A nanobody against a Schaalia histidine phosphatase

This site on the Schaalia histidine phosphatase poses a mixed chemical problem. Acidic side chains, an arginine and exposed backbone surround a small hydrophobic patch, so a binder must cover the patch while replacing the water those polar groups lose. All structures and changes in binding here are computed, not measured.

Target sequence: MAARIGSADIAVHSAARRTTQTFERVRARLAVGQHWADKGLYYADTEDVIALARAFDPGAASALIVGHEPTMSATGHYLAREGDRNLIGWGIPTATAIVLAFDGPWEGLGEEGCRVRDILLNDPAL

Starting nanobody: DVQLQASGGGSVQAGGSLRLSCVASQNTIKNYILGWYRQVPGSQRERVALIIFGNIQYAGSVEGRFTISRDNAKNSIYLQMNNLKPEDSAVYYCRADRRHIYWGQGTQVTVSS

Here is the predicted structure of the unmutated complex.
Amino acid sequence: MAARIGSADIAVHSAARRTTQTFERVRARLAVGQHWADKGLYYADTEDVIALARAFDPGAASALIVGHEPTMSATGHYLAREGDRNLIGWGIPTATAIVLAFDGPWEGLGEEGCRVRDILLNDPAL
Amino acid sequence: DVQLQASGGGSVQAGGSLRLSCVASQNTIKNYILGWYRQVPGSQRERVALIIFGNIQYAGSVEGRFTISRDNAKNSIYLQMNNLKPEDSAVYYCRADRRHIYWGQGTQVTVSS
């Protein structure tokens, strides 16, 4: 599945005030289908985030996850293929989005399975 | 590794109830994303209910009729299915995921009109 910055069929954000505010700003610019706040995402590690994504509805073509550092960057790094990983290791300020694309079903998501399609630094929506 | 053993399926008339059980062995599933899925022949396996961290989600077709739960002391997850309909007939699979996806062997549910 490949994601573009036009829409997200699923969105999940942690229940923290900052991530909720970030999600609302993103939602104003991005069409979002099903979405929810998840209190457990605050404490999630990389394995938890990936397991969450593996459980997404097979019919969803794209998804957005809004969480906390360093977990989000570590997750992006883990999922990115080796040749793309240096793009994610940069000290990441707030308001950064990591855009990944992969082929295959959500339940097949794993190590080095994604290409990094974009990194959006200092996005006002974020 | 986690091994999952599903049970509780059977035949029931429409409007009836069944409770599915899934017992995990080898490792605790306390911190796993847990769920029930179902599959009819010729179709892809579909989500029925999930426990995701602190949240529970249901497929729209079963919301209000099915309840997923877990018992950490028994290392088990359950699916209470009420007001069953013929379209609920399927093989039901429990699922647990954290590092790897683990599936139970499936249990058949058959609902006759």
């Amino acid at each position: 599945m490949a994601a573009r910055i036009g829409s997200a069929d699923i969105a999940v954000h942690s229940a923290a005030r900052r991530t909720t505010q970030t999600f609302e700003r993103v939602r104003a610019r991005l069409a979002v289908g099903q979405h929810w706040a998840d209190k457990g995402l605050y404490y999630a590690d990389t394995e938890d985030v990936i397991a969450l994504a593996r459980a997404f509805d097979p019919g969803a073509a794209s998804a957005l996850i809004v969480g906390h550092e360093p977990t989000m960057s570590a997750t992006g790094h883990y999922l990115a293929r080796e040749g793309d990983r240096n793009l994610i290791g940069w000290g990441i300020p707030t308001a950064t989005a990591i855009v990944l694309a992969f082929d295959g079903p959500w339940e097949g998501l794993g190590e080095e399975g994604c290409r990094v399609r974009d990194i959006l630094l200092n996005d006002p929506a974020l | 590794d986690v091994q999952l053993q599903a049970s509780g399926g059977g035949s029931v008339q429409a409007g009836g109830s069944l409770r599915l059980s899934c017992v995990a062995s080898q490792n605790t599933i306390k911190n796993y994303i847990l769920g029930w899925y179902r599959q009819v022949p010729g179709s892809q396996r579909e989500r029925v209910a999930l426990i995701i961290f602190g949240n529970i989600q249901y497929a729209g077709s079963v919301e209000g009729r099915f309840t997923i739960s877990r018992d950490n002391a028994k290392n088990s997850i359950y699916l209470q299915m009420n007001n069953l309909k013929p379209e609920d007939s399927a093989v039901y699979y429990c699922r647990a995921d954290r590092r790897h996806i683990y599936w139970g062997q499936g249990t058949q549910v058959t609902v006759s009109s």

Numbering runs sequentially along each chain and follows no antibody scheme. In the starting model, the nanobody's Ile33 in CDR1 and Ile52 and Phe53 in CDR2 gather around target Leu52. CDR2 also reaches target Trp36 and Asp38, while CDR3 forms salt bridges with target Asp45, Glu47, Asp48 and Arg54. Every mutation is in the nanobody, and each mutant is built on the best design so far, the incumbent.

1. In CDR3, arginine 98 goes to lysine and isoleucine 101 to leucine. Arg98 pairs with target Asp45 and Asp48, and Ile101 lies against target Arg54 and Glu107. The predicted binding call is a gain, and this mutant becomes the incumbent. Lys98 keeps the salt bridges, though this model lacks the earlier backbone hydrogen bond to target Arg54. Leu101 touches only Glu107, and binder Arg95 gains contact with target Ala55. These shifts do not clearly explain the gain.

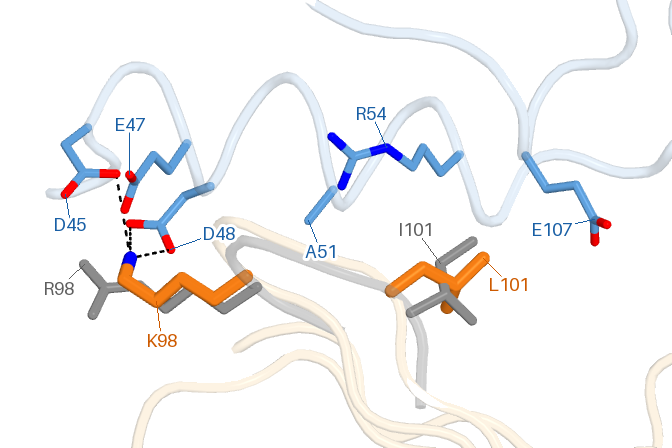
Arginine 98 to lysine and isoleucine 101 to leucine near target Asp45, Asp48, Arg54 and Glu107, with old side chains gray, new ones orange and target residues blue. Dashes in these pictures mark polar contacts in a single prediction; the text follows the consensus of the predictions, so the two can differ.

2. Isoleucine 33 goes to valine and aspartate 97 to proline. Ile33 covers target Ala51 and Leu52, while Asp97 touches Ala51 and pairs with target Arg54. This mutant is predicted to be a far worse binder than the incumbent. No reliable complex emerges. Proline removes a charge and constrains the loop, and valine shortens a hydrophobic contact, so either could be responsible.

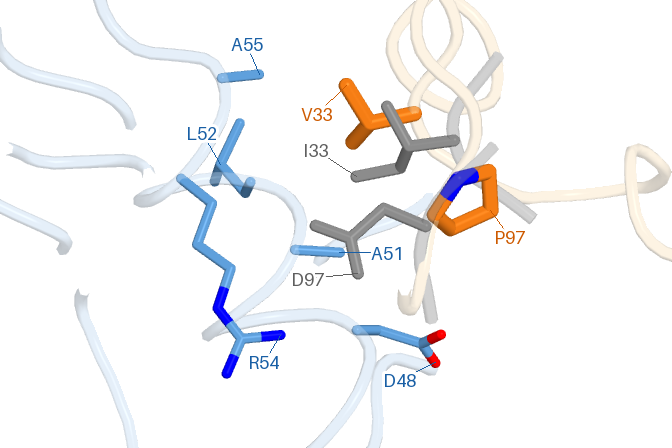
Isoleucine 33 to valine and aspartate 97 to proline near target Ala51, Leu52 and Arg54.

3. In CDR2, phenylalanine 53 goes to leucine and glycine 54 to serine. Phe53 rests on target Asp38, Gly40, Leu41, Asp48 and Leu52, while Gly54 has no lasting contact. Versus the incumbent, the mutant is predicted to bind better, and both mutations carry forward. Leu53 gives up only target Leu52. Ser54 hydrogen-bonds to target Asp38 and the backbone of Lys39 and Gly40, and binder Asn55 now bonds to target Ala37's backbone. This polar network is a likely reason, though leucine may contribute.

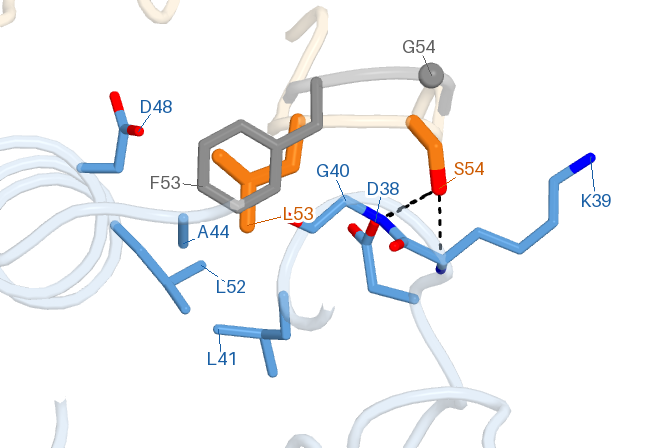
Phenylalanine 53 to leucine and glycine 54 to serine near target Asp38, Lys39, Gly40 and Leu41.

4. Serine 54 goes to threonine and aspartate 97 to lysine, changing partners of target Asp38 and Arg54, respectively. The computed binding call is a large loss. The model cannot place the nanobody with confidence. Lysine probably repels the arginine, and threonine's extra methyl may crowd the target backbone.

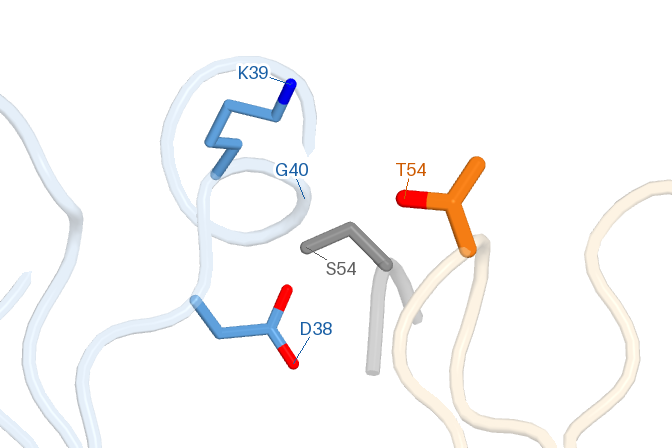
Serine 54 to threonine, laid onto the earlier design's pose, near target Asp38, Lys39 and Gly40.

5. Leucine 53 goes to valine and lysine 98 to tryptophan. Leu53 sits against target Gly40 and Leu41, and Lys98 bridges target Asp45 and Asp48. The mutant is modelled as a much poorer binder than the incumbent. Its position is uncertain, but valine may fall short of the surface, and bulky, neutral tryptophan cannot replace the salt bridges.

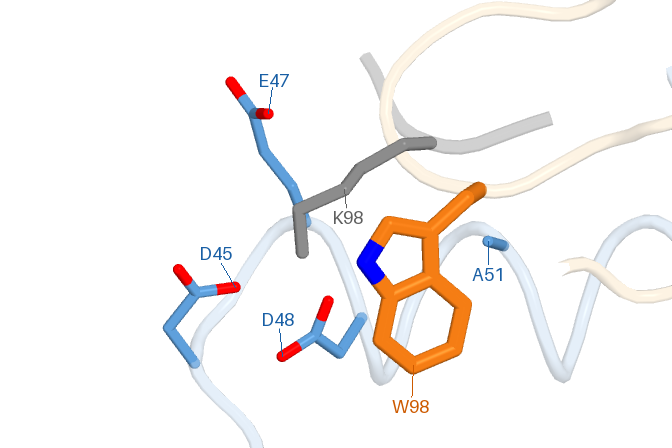
Lysine 98 to tryptophan near target Asp45, Glu47 and Asp48.

6. Asparagine 55 goes to methionine and arginine 99 to aspartate. Asn55 hydrogen-bonds to target Ala37 and Asp38, while Arg99 pairs with target Glu47 and bonds through its backbone to target Arg54. Against the incumbent, predicted binding is worse. Met55 merely leans on Asp38, Asp99 only grazes its partners, and binder Gln57 leaves target Trp36. Lost hydrogen bonds and an acid facing Glu47 plausibly share the blame.

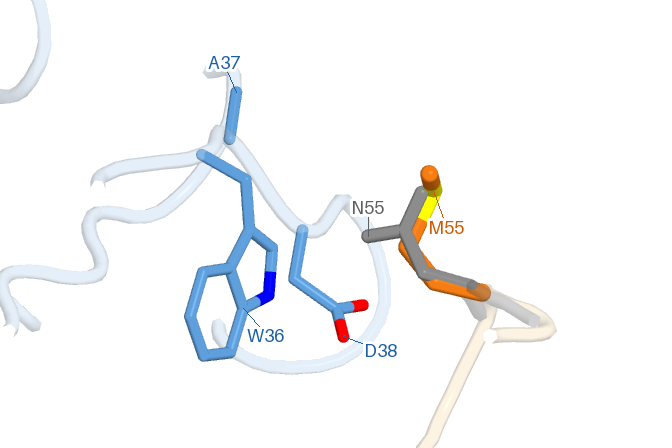
Asparagine 55 to methionine near target Trp36, Ala37 and Asp38.

7. Leucine 50 goes to valine and asparagine 55 to glutamine. Leu50, in CDR2, just brushes target Ala55, whereas Asn55 bonds to target Ala37 and Asp38. The predicted call is essentially no change, so the incumbent stays. Val50 makes no consistent contact, and Gln55 trades its hydrogen bonds for packing against target Trp36. Binder Ser54 and Arg99 lose bonds to target Gly40 and Arg54, respectively. Perhaps the new packing offsets these losses.

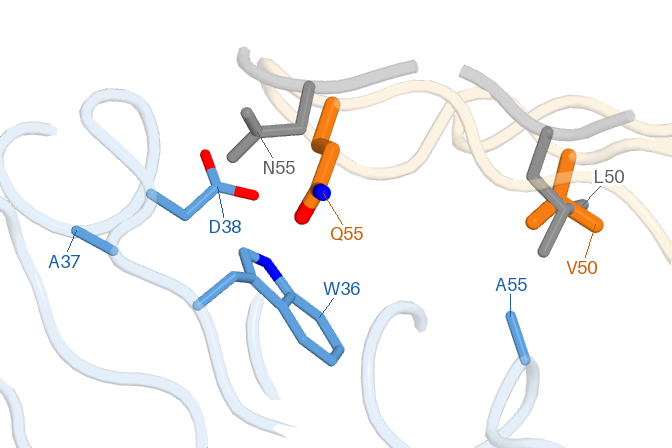
Asparagine 55 to glutamine and leucine 50 to valine near target Trp36, Asp38 and Ala55.

8. Leucine 53 goes to asparagine and aspartate 97 to tryptophan. The leucine covers target Gly40 and Leu41, and the aspartate pairs with target Arg54. This mutant is expected to be a far weaker binder than the incumbent. No dependable arrangement is found, possibly because a packing residue turns polar while a large ring replaces a salt bridge.

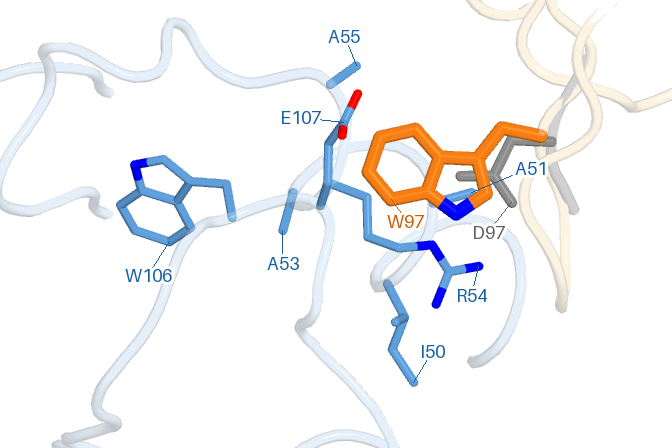
Aspartate 97 to tryptophan, laid onto the earlier design's pose, near target Ala51, Arg54 and Glu107.

9. Leucine 53 goes to isoleucine and lysine 98 to histidine. Both original residues contact target Asp48, and the lysine also pairs with target Asp45. Versus the incumbent, the mutant is computed to bind far worse. Ile53 swaps target Asp48 for target Leu52. His98 touches target Glu47 and hydrogen-bonds to Asp48, but the salt bridges are gone, as is binder Arg99's bond to target Arg54. Histidine's near neutrality is a likely cause, though not an isolated one.

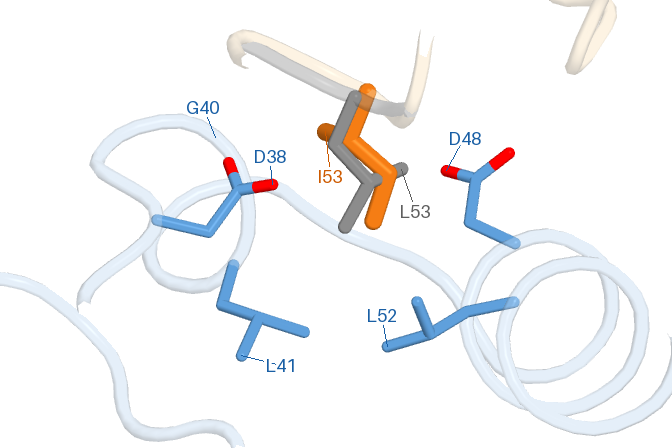
Leucine 53 to isoleucine near target Gly40, Leu41, Asp48 and Leu52.

10. Isoleucine 33 goes to valine and leucine 53 to aspartate. Ile33 rests on target Ala51 and Leu52, and Leu53's neighbours include target Asp38 and Asp48. The modelled binding call is a heavy loss. There is no trustworthy complex to inspect, but a carboxylate between those acids should be repelled, and valine may loosen the packing.

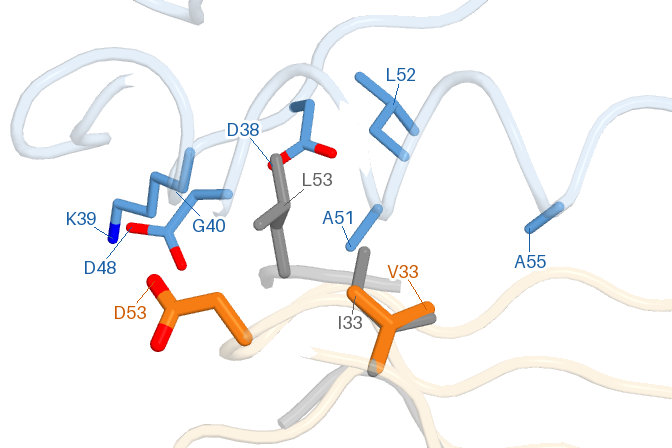
Leucine 53 to aspartate and isoleucine 33 to valine near target Asp38, Asp48, Ala51 and Leu52.

11. Arginine 95 goes to lysine and aspartate 97 to glutamate. Both original residues hold target Arg54, Arg95 by its backbone and Asp97 by its charge. The mutant is predicted to be a far worse binder than the incumbent. Its placement is unresolved although both charges are preserved, which suggests that side-chain length and shape matter here.

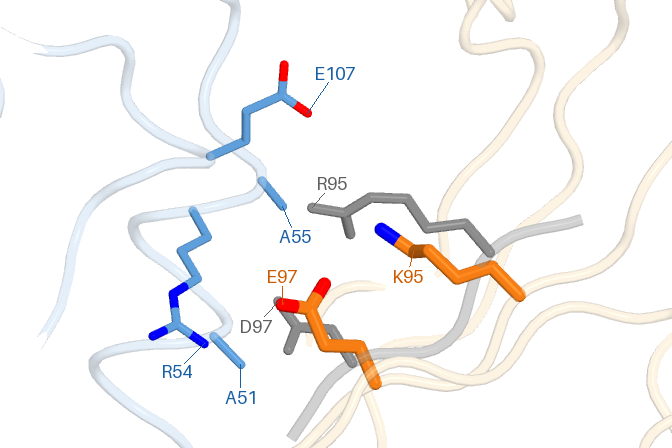
Aspartate 97 to glutamate and arginine 95 to lysine near target Ala51, Arg54 and Ala55.

12. Serine 54 goes to lysine and aspartate 97 to glutamate. The serine bonds along target Asp38 to Gly40, and the aspartate pairs with target Arg54. Relative to the incumbent, predicted binding is far worse. No convincing complex forms. Lysine may be too long for the serine's niche, and glutamate, shared with the previous mutant, is also suspect.

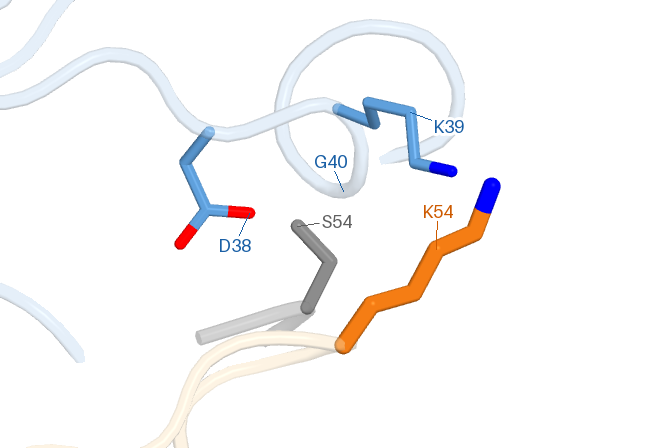
Serine 54 to lysine, laid onto the earlier design's pose, near target Asp38, Lys39 and Gly40.

13. Leucine 50 goes to isoleucine and isoleucine 52 to arginine. Leu50 skims target Ala55, and Ile52 lies on target Leu52. The computed call is a large loss of binding. Ile50 settles against Ala55, binder Gln57 bonds to target Gln34, and Arg52 leaves the leucine to pair with target Asp38 and touch Gly40. Binder Leu53, however, loses target Asp38, Gly40 and Leu41. The new salt bridge seems to displace more valuable packing.

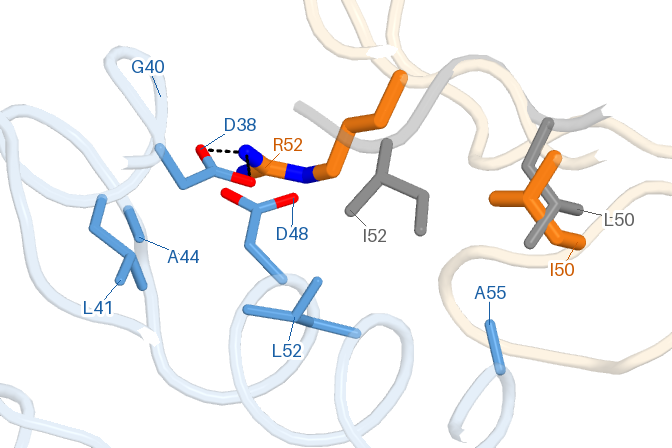
Isoleucine 52 to arginine and leucine 50 to isoleucine near target Asp38, Gly40, Leu52 and Ala55.

14. Serine 54 goes to tyrosine and leucine 101 to lysine. Ser54 bonds to target Asp38 and the adjoining backbone, while Leu101 touches target Glu107. The mutant is modelled as a much weaker binder than the incumbent. It finds no well-defined position. Lysine could in principle pair with Glu107, so crowding by tyrosine seems the likelier problem.

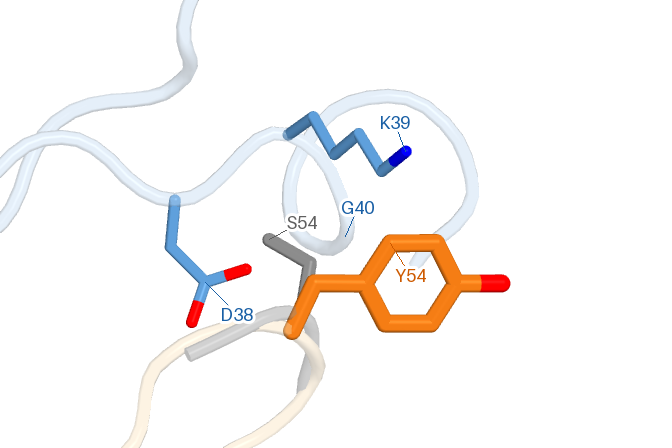
Serine 54 to tyrosine near target Asp38, Lys39 and Gly40.

15. Serine 54 goes to threonine and leucine 101 to glycine, again changing partners of target Asp38 and Glu107. Versus the incumbent, this mutant is expected to bind far worse. The bound geometry is uncertain. Threonine keeps a hydroxyl but may be too wide, while glycine removes the packing side chain and may loosen CDR3.

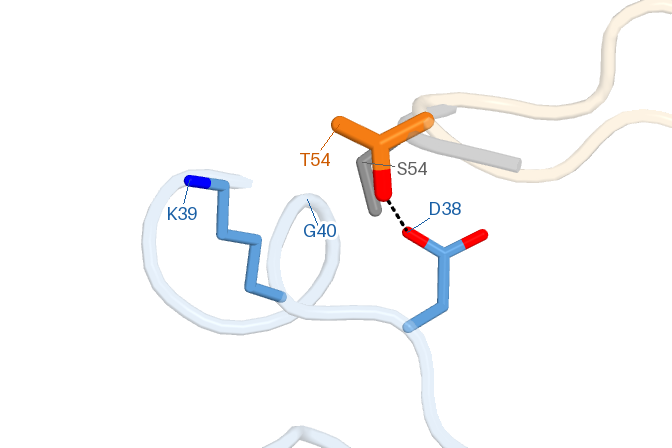
Serine 54 to threonine near target Asp38, Lys39 and Gly40.

16. Isoleucine 52 goes to leucine and asparagine 55 to threonine. Ile52 contacts target Leu52, and Asn55 bonds to target Ala37 and Asp38. The predicted binding call is a gain, making this the incumbent. Binder Leu52 spans target Trp36 and Leu52. Thr55 gives up Ala37 but both hydrogen-bonds to and lies against Trp36 and Asp38. Binder Leu53 exchanges its packing against Asp38 for a backbone hydrogen bond. Fuller engagement of the tryptophan, by both mutations, probably helps.

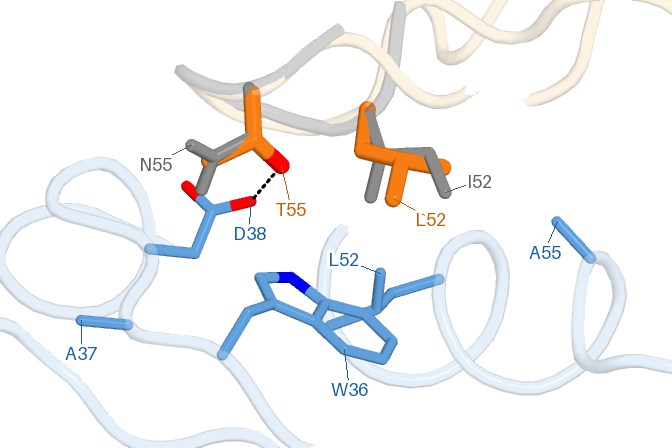
Asparagine 55 to threonine and isoleucine 52 to leucine near target Trp36, Asp38 and Leu52.

17. Serine 54 goes to phenylalanine and leucine 101 to aspartate. The serine nestles against target Asp38 to Gly40, and the leucine against target Glu107. The mutant is predicted to be a far poorer binder than the incumbent. No reliable pose results. Presumably the ring crowds the target and forfeits the hydroxyl's bonds, while aspartate repels Glu107.

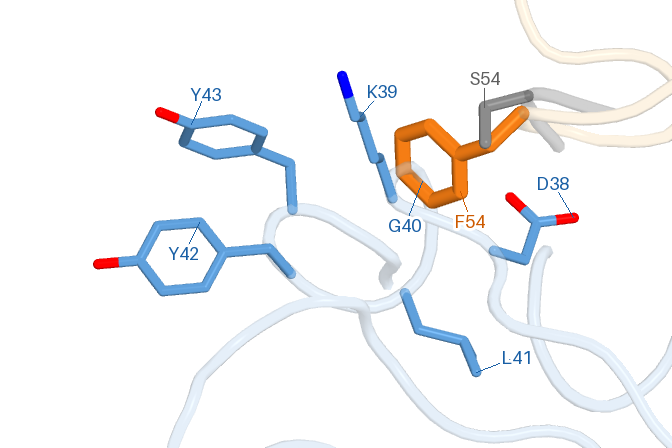
Serine 54 to phenylalanine, laid onto the earlier design's pose, near target Asp38 through Tyr43.

18. Leucine 52 goes to tyrosine and leucine 53 to isoleucine. The first covers target Trp36 and Leu52, the second target Gly40, Leu41 and Asp48. Against the incumbent, computed binding is worse. Those contacts survive, Tyr52 adds a bond to target Ala55's backbone, and Ile53 reaches target Leu52. Binder Leu50 and Gln57 also gain contacts, but framework Arg47 loses its own bond to Ala55, and binder Ser54 no longer rests against target Lys39. Tyrosine may displace Arg47, though the contacts do not fully explain the loss.

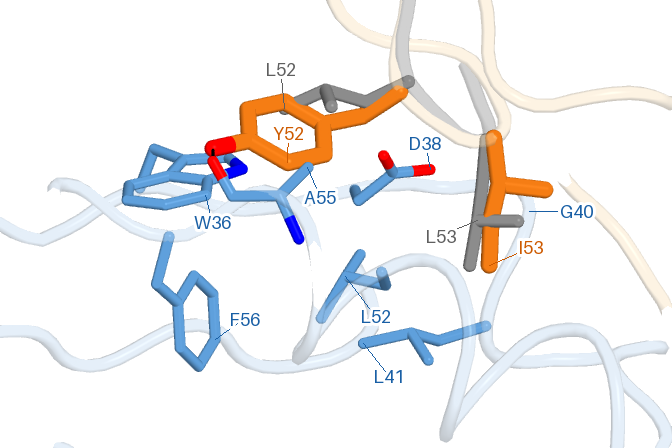
Leucine 53 to isoleucine and leucine 52 to tyrosine near target Trp36, Leu41, Leu52 and Ala55.

The best design is mutant 16, which carries Leu52, Leu53, Ser54, Thr55, Lys98 and Leu101. It is predicted to bind far better than the starting nanobody, and its interface is modelled with confidence.

Final sequence: DVQLQASGGGSVQAGGSLRLSCVASQNTIKNYILGWYRQVPGSQRERVALILLSTIQYAGSVEGRFTISRDNAKNSIYLQMNNLKPEDSAVYYCRADKRHLYWGQGTQVTVSS

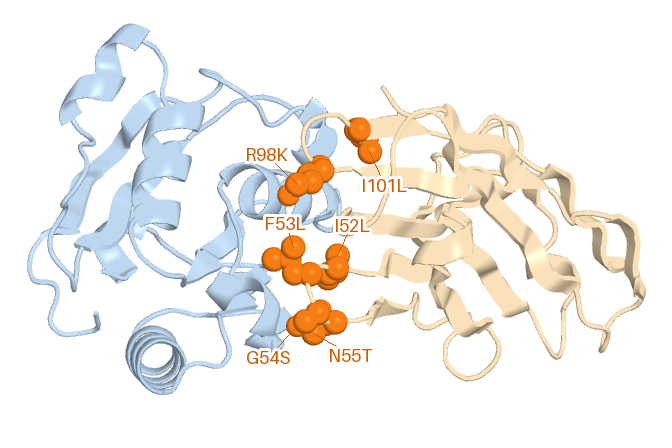
The whole final complex, with the target pale blue, the binder pale orange and side chains that differ from the start as orange spheres.

Because the mutations come in pairs, preferences at single positions are inferences. In CDR2, the predictions favor leucines at 52 and 53 to cover target Trp36, Leu41 and Leu52, followed by small hydroxyl side chains. Ser54 bonds to target Asp38 and the backbone beyond it, and Thr55 engages target Trp36 and Asp38. Binder Ile33 completes the hydrophobic cover over target Ala51 and Leu52.

In CDR3, they favor closely fitted polar residues: Arg95 and Asp97 at target Arg54, lysine or arginine at 98 facing target Asp45 and Asp48, and Arg99 facing target Glu47. Leu101 adds packing against target Glu107. The predictions argue against anything larger than serine at binder position 54, polar or beta-branched residues at 53, arginine or tyrosine at 52, replacing Asp97, and removing the positive charge at 98 or 99.